Target: deoxyxylulose-5-phosphate synthase from Actinomycetes (the sequence may be one domain of it). MRQRTHHVCLSCRKGFKRDLGAPAGPCPDCAEAMVEAGEQLAVPPRADRDAWRALTVVLGAGLRFHPECRCCNDGPGYRPRTMREVRERREEAARSGRPLAEVLAEPGPWARI
Starting binder, a minibinder of 63 residues: HHNHHSKKLKNKLKEKIQDIIERLTEIIDILNIAARQASGATAKIILEIIKILKIIIKLLKKQ
Structures and outcomes alike are computed, not measured: each effect on binding is inferred from how a structure prediction model rates the interface.

Problem 1. Binder residue D29, on the first helix, packs on the target's V57 and forms a salt bridge with its R90. The mutation is D29->E, which keeps the negative charge and lengthens the side chain by one carbon. What does the extra length do?

Solution. The variant is far less likely to bind, by the model, so the starting design remains the incumbent. E29 has no contacts that can be read, because the model no longer settles on a placement for the binder. The charge is unchanged, so the added length is the likely source of trouble in this background.

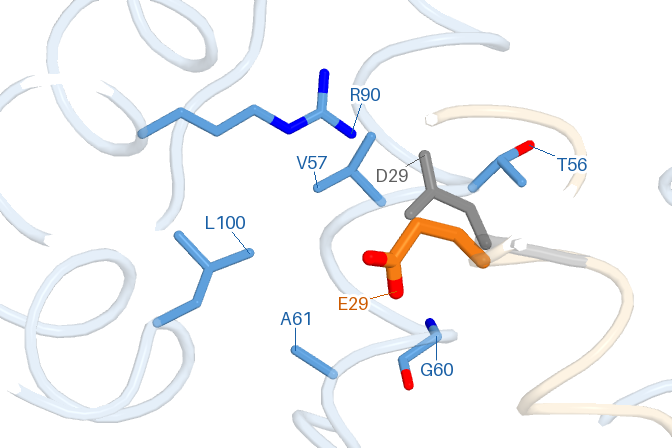
D29->E, with the old side chain in gray, the new one in orange and target residues including V57 and R90 in blue. These views use one predicted model apiece and draw its polar contacts as dashes; the text follows the consensus of the predictions, so the two can differ.

Problem 2. Two mutations arrive together on the binder's first helix: R36->H + Q37->E. The R36 side chain hydrogen-bonds to the backbone of the target's G60 and A61 and packs on G62. The Q37 side chain hydrogen-bonds to the backbone of M34 and packs on V35. Can the replacements take over?

Solution. By the model, this variant is less likely to bind, and the incumbent stays. Neither new residue has a trustworthy set of contacts. Histidine is shorter than arginine, and glutamate brings a charge where glutamine had none; either change could plausibly hurt, but the pair cannot be separated.

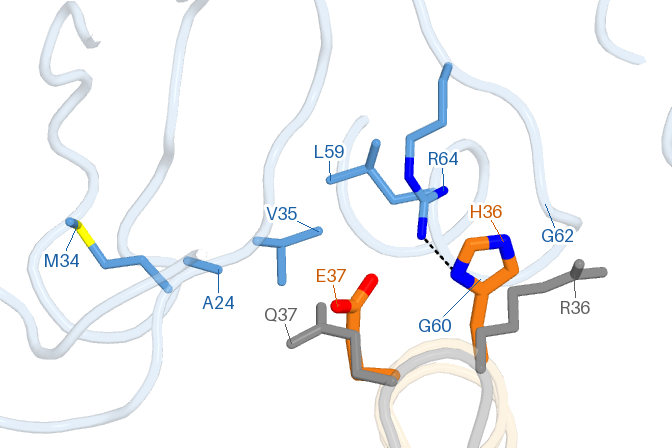
R36->H + Q37->E, shown near target residues M34, V35, G60 and G62.

Problem 3. Binder residue I30, also on the first helix, has only a slight contact with the target's T56. The mutation is I30->R, a long, positively charged side chain in place of a greasy one. Does the interface gain or lose?

Solution. It gains: the variant is more likely to bind, by the model, and becomes the incumbent. R30 packs on the target's L10 and T56, hydrogen-bonds to S11 and forms a salt bridge with E32. The likely reason is that arginine's reach and positive charge suit a polar patch containing an acidic residue.

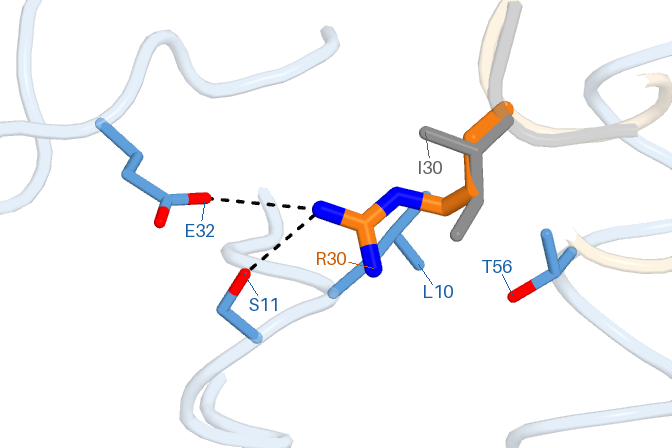
I30->R, with the target's L10, S11, E32 and T56.

Problem 4. Near the start of the interface helix, binder residue E22 lies at the edge of the target's R53, with little real contact. The mutation is E22->D, the same charge on a shorter side chain. Does the length matter here?

Solution. Hardly, it seems: the variant is about as likely to bind as the incumbent, by the model, and is not carried forward. D22 has the same marginal contact with R53. Elsewhere, binder residue Q37 loses its hydrogen bond to the backbone of M34. A residue that contributes little can probably be shortened at little cost.

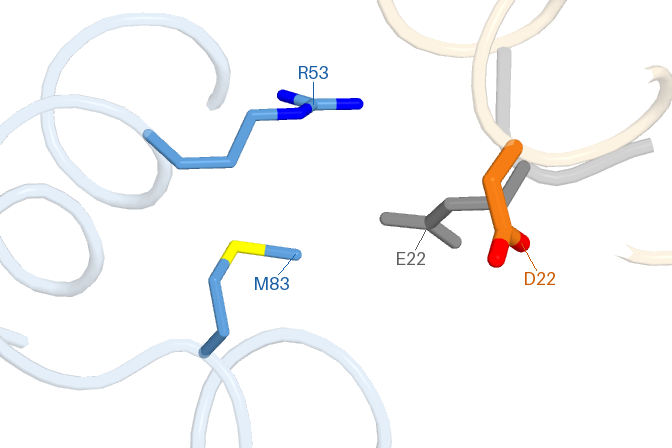
E22->D, with the target's R53 and M83.

Problem 5. Binder residue R36 still hydrogen-bonds to the backbone of the target's G60 and A61 and packs on G62. The mutation is R36->Q, which gives up the positive charge but keeps a polar side chain. What becomes of the hydrogen bonding?

Solution. This variant is more likely to bind, by the model, and is the new incumbent. The Q36 side chain hydrogen-bonds to the backbone of L59 and G60, and also to R64. With a positively charged target residue so close, a neutral polar side chain is probably a better neighbor than another arginine.

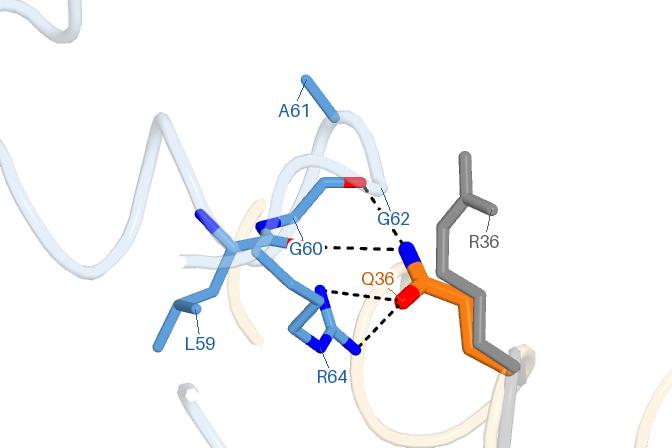
R36->Q, with the target's L59, G60, A61, G62 and R64.

Problem 6. The next variant combines D29->E + K58->L. In the incumbent, binder residue D29 forms salt bridges with the target's R53 and R90 and packs on V57. K58, on the binder's second helix, has no steady contact with the target. How does the pair fare?

Solution. Badly: the model makes it far less likely to bind, and the incumbent is kept. E29 holds its salt bridge with R90 and packs on T56 and V57, but loses the one with R53. Binder residue E22 picks up a salt bridge with R53, while E26 no longer packs there. L58 still touches nothing steadily. These contacts do not explain so large a drop, and the two mutations cannot be told apart.

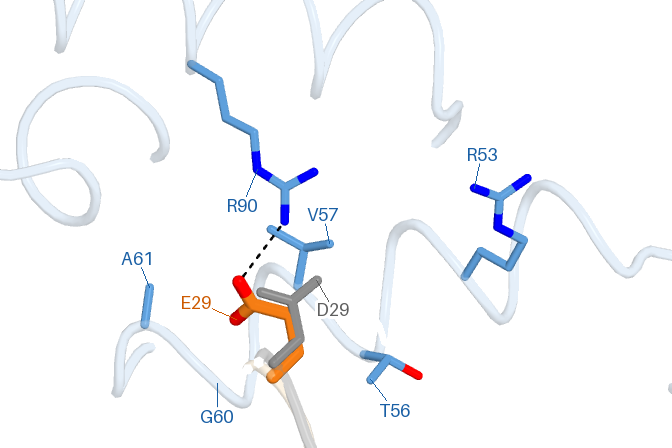
The D29->E part of the variant, with target residues including R53, T56, V57 and R90.

Problem 7. Binder residue I33 sits mid-helix against the target's V35, L59 and G60. The mutation is I33->V, still hydrophobic but one carbon smaller. Is the lost bulk missed?

Solution. Not noticeably; by the model the variant is no more and no less likely to bind, so the incumbent stands. V33 packs on L10 and L59, giving up V35 and G60. Binder residue Q36 gains packing on G60, while Q37 loses its packing on V35. The gains and losses may roughly cancel.

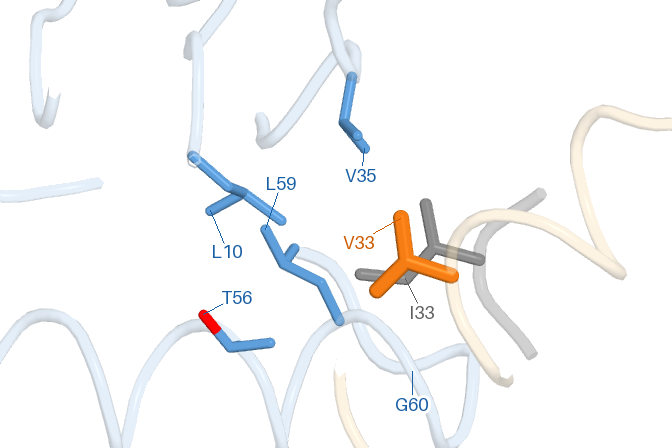
I33->V, with the target's L10, V35, T56, L59 and G60.

Problem 8. Here D29->E comes with Q37->I. Binder residue D29 forms salt bridges with the target's R53 and R90 and packs on V57; the Q37 side chain hydrogen-bonds to the backbone of M34 and packs on V35. What does this combination do?

Solution. It is more likely to bind, by the model, and both mutations are carried into the new incumbent. E29 keeps both salt bridges and packs on R53, V57 and R90. I37 packs on A33, without the old hydrogen bond. Binder residue E22 now forms salt bridges with R53 and R87, and I33 trades V35 for L10. A greasy residue plausibly suits the small hydrophobic surface near position 37, but no variant shows which mutation earns the gain.

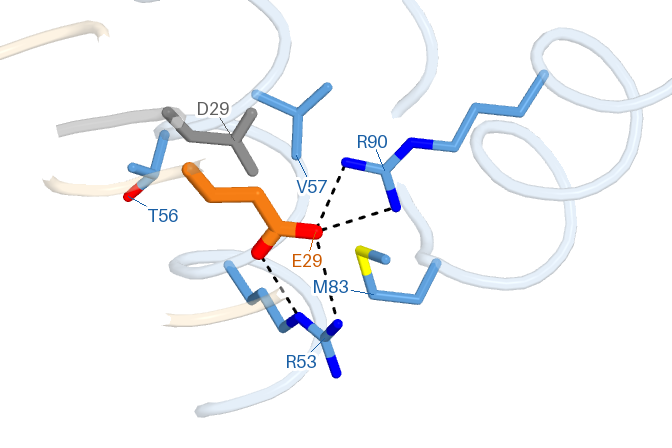
The D29->E part of the variant, with the target's R53, T56, V57, M83 and R90.

Problem 9. E22->D is tried again, in a changed setting: binder residue E22 now forms salt bridges with both R53 and R87 of the target. Does aspartate still serve?

Solution. No. By the model the variant is far less likely to bind, and the incumbent stays. No dependable placement emerges, so D22's contacts are unknown. The shorter side chain probably struggles to serve two arginines, a demand that was absent when E22 only grazed R53.

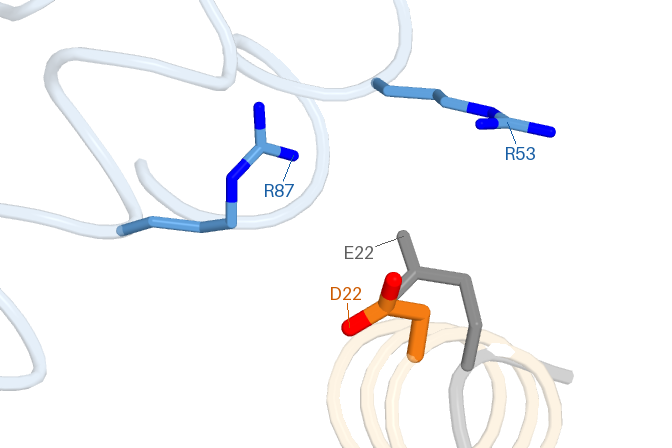
E22->D, with the target's R53 and R87.

Problem 10. Binder residue R30 packs on the target's L10, hydrogen-bonds to S11 and forms a salt bridge with E32. The mutation is R30->D, which reverses the charge and shortens the side chain. What follows?

Solution. The variant becomes far less likely to bind, by the model, and the incumbent is unchanged. No contacts for D30 can be trusted. A negative charge facing the target's E32 should repel rather than attract, which is the likeliest reason.

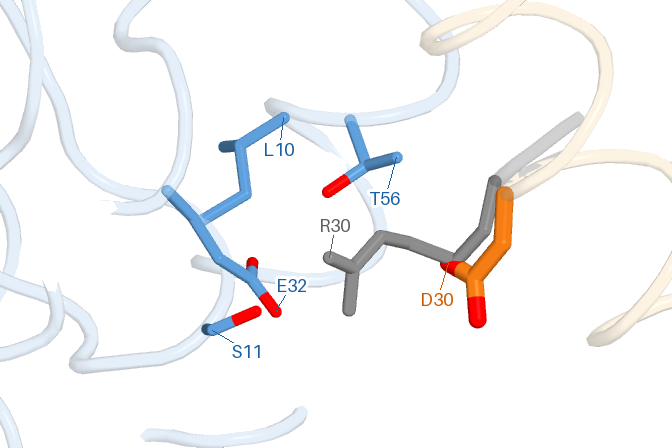
R30->D, laid onto the earlier design's pose, with the target's L10, S11, E32 and T56.

Problem 11. At the same binder position, with the same contacts to L10, S11 and E32 at stake, the mutation is R30->E. It is negative too, but longer than aspartate. Does the length help?

Solution. Again the model finds binding far less likely, and the incumbent holds. E30 has no confident placement. The extra length does not rescue the variant, which fits the idea that the sign of the charge is the problem.

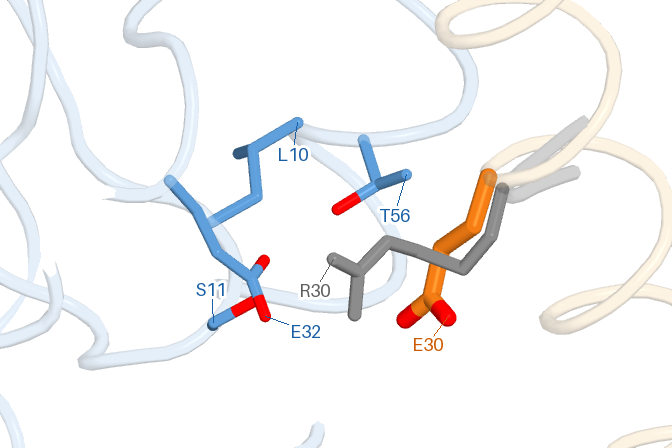
R30->E, with the target's L10, S11, E32 and T56.

Problem 12. Binder residue E26, one helical turn before E29 and R30, packs on the target's R53 and forms a salt bridge with it. The mutation is E26->D. Can a shorter acid do the same job?

Solution. Apparently not: the variant is far less likely to bind, by the model, and is set aside. Its contacts cannot be read with confidence. Since the charge is the same, the likely fault is reduced reach toward R53.

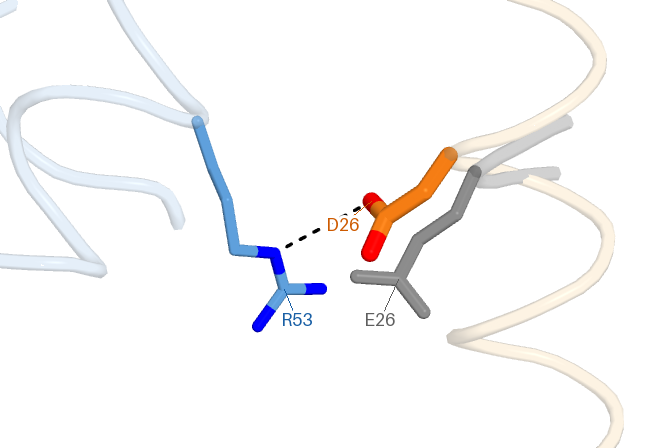
E26->D, with the target's R53.

Problem 13. The binder's Q36 side chain hydrogen-bonds to the backbone of the target's L59 and G60, and to R64. The mutation is Q36->T, which is also polar and uncharged, but smaller. Is polarity enough?

Solution. By the model's reckoning it is not; binding is far less likely, and the incumbent remains. No reliable contacts are seen for T36. Threonine is probably too short to replace glutamine's hydrogen bonds.

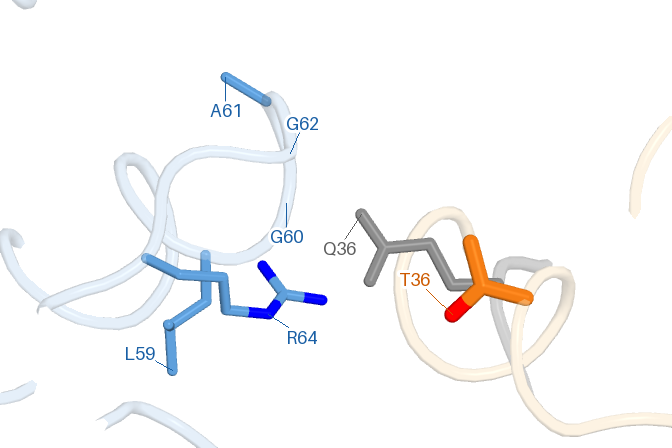
Q36->T, with the target's L59, G60, A61, G62 and R64.

Problem 14. Binder residue E22 forms salt bridges with the target's R53 and R87. The mutation is E22->M, which keeps a long side chain but removes the charge. Which property counts?

Solution. Charge appears to count: the variant is far less likely to bind, by the model, and the incumbent stays. The placement of M22 is not confident. Methionine cannot form a salt bridge with either arginine, which is the probable cost.

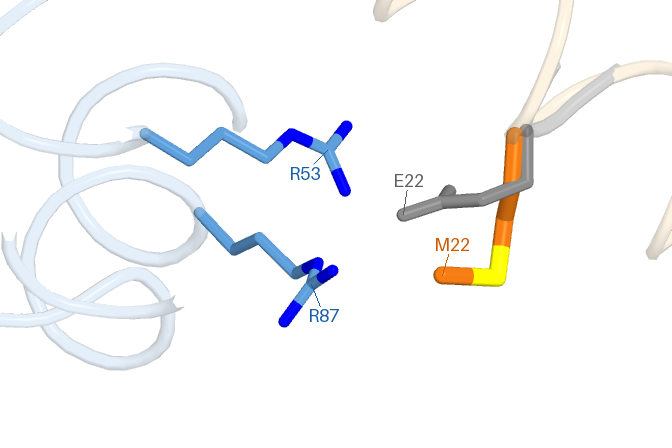
E22->M, laid onto the earlier design's pose, with the target's R53 and R87.

Problem 15. I33->V returns in the current background, where binder residue I33 packs on the target's L10, L59 and G60. What does trimming one carbon do now?

Solution. This time the variant is more likely to bind, by the model, and it replaces the incumbent. V33 packs on L10, V35, T56 and L59, and binder residue R30 gains packing on T56. The smaller side chain may fit better among these residues now that its surroundings have changed.

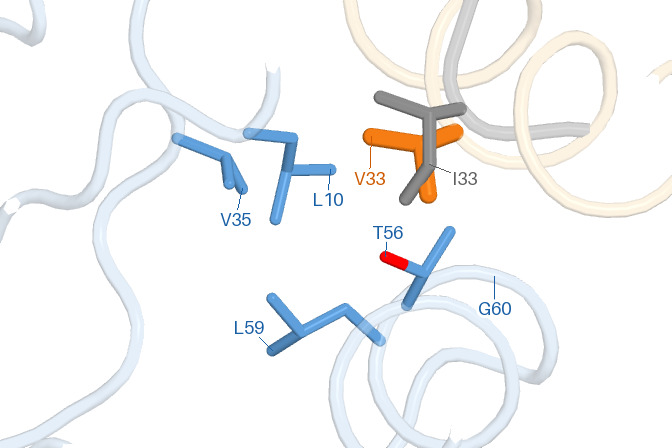
I33->V, with the target's L10, V35, T56, L59 and G60.

Problem 16. Binder residue I37 packs on the target's V35. The mutation is I37->L, a hydrophobic side chain of equal size but different shape. Does the shape matter?

Solution. Very little: by the model the variant is about as likely to bind, and the incumbent is retained. L37 still packs on V35, although binder residue V33 loses its own contact there. Similar size and greasiness probably make the two interchangeable.

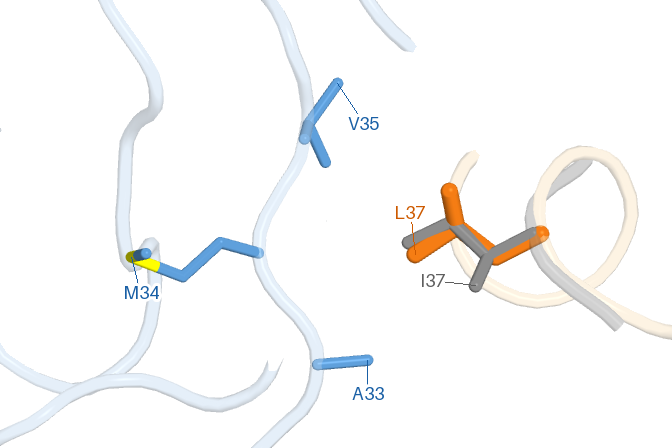
I37->L, with the target's A33, M34 and V35.

The last incumbent is the overall best, carrying D29->E, I30->R, I33->V, R36->Q and Q37->I. By the model it is far more likely to bind than the starting design.
Final binder: HHNHHSKKLKNKLKEKIQDIIERLTEIIERLNVAAQIASGATAKIILEIIKILKIIIKLLKKQ

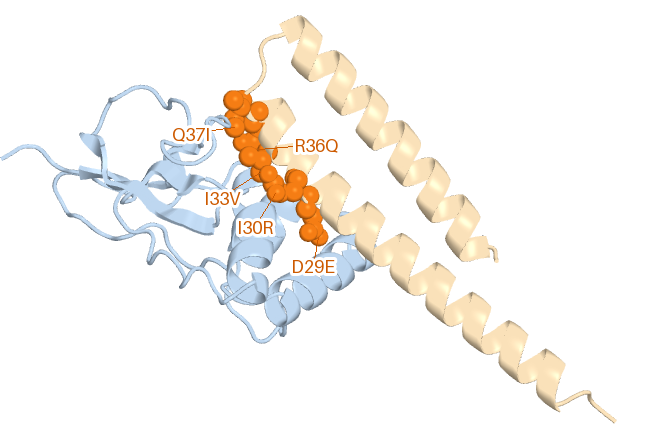
The whole final complex, with the target in pale blue, the binder in pale orange and the side chains that differ from the start as orange spheres.

What does this target want from a binder? The predictions favor a single helix that puts acids against the target's arginines. Positions 22 and 26 call for glutamate: once E22 bridges R53 and R87, neither a shorter acid nor an uncharged side chain is predicted to do. Position 29 also carries an acid, but its best length is unsettled, since D29->E does badly alone and beside K58->L, yet belongs to a better variant beside Q37->I.

Position 30 favors a long, positive side chain near L10, S11 and E32, and acids are best avoided there. Position 36 favors glutamine, neutral and long enough to hydrogen-bond around L59, G60 and R64; threonine is predicted to fail. Position 33 wants a modest hydrophobic residue, with valine equal to or better than isoleucine depending on its surroundings. Position 37 accepts isoleucine or leucine against V35, while the case against glutamate there is clouded by the mutation that came with it. The broader lesson is to retest a mutation when its neighbors change, because the same swap can be predicted to matter little in one background and a great deal in another.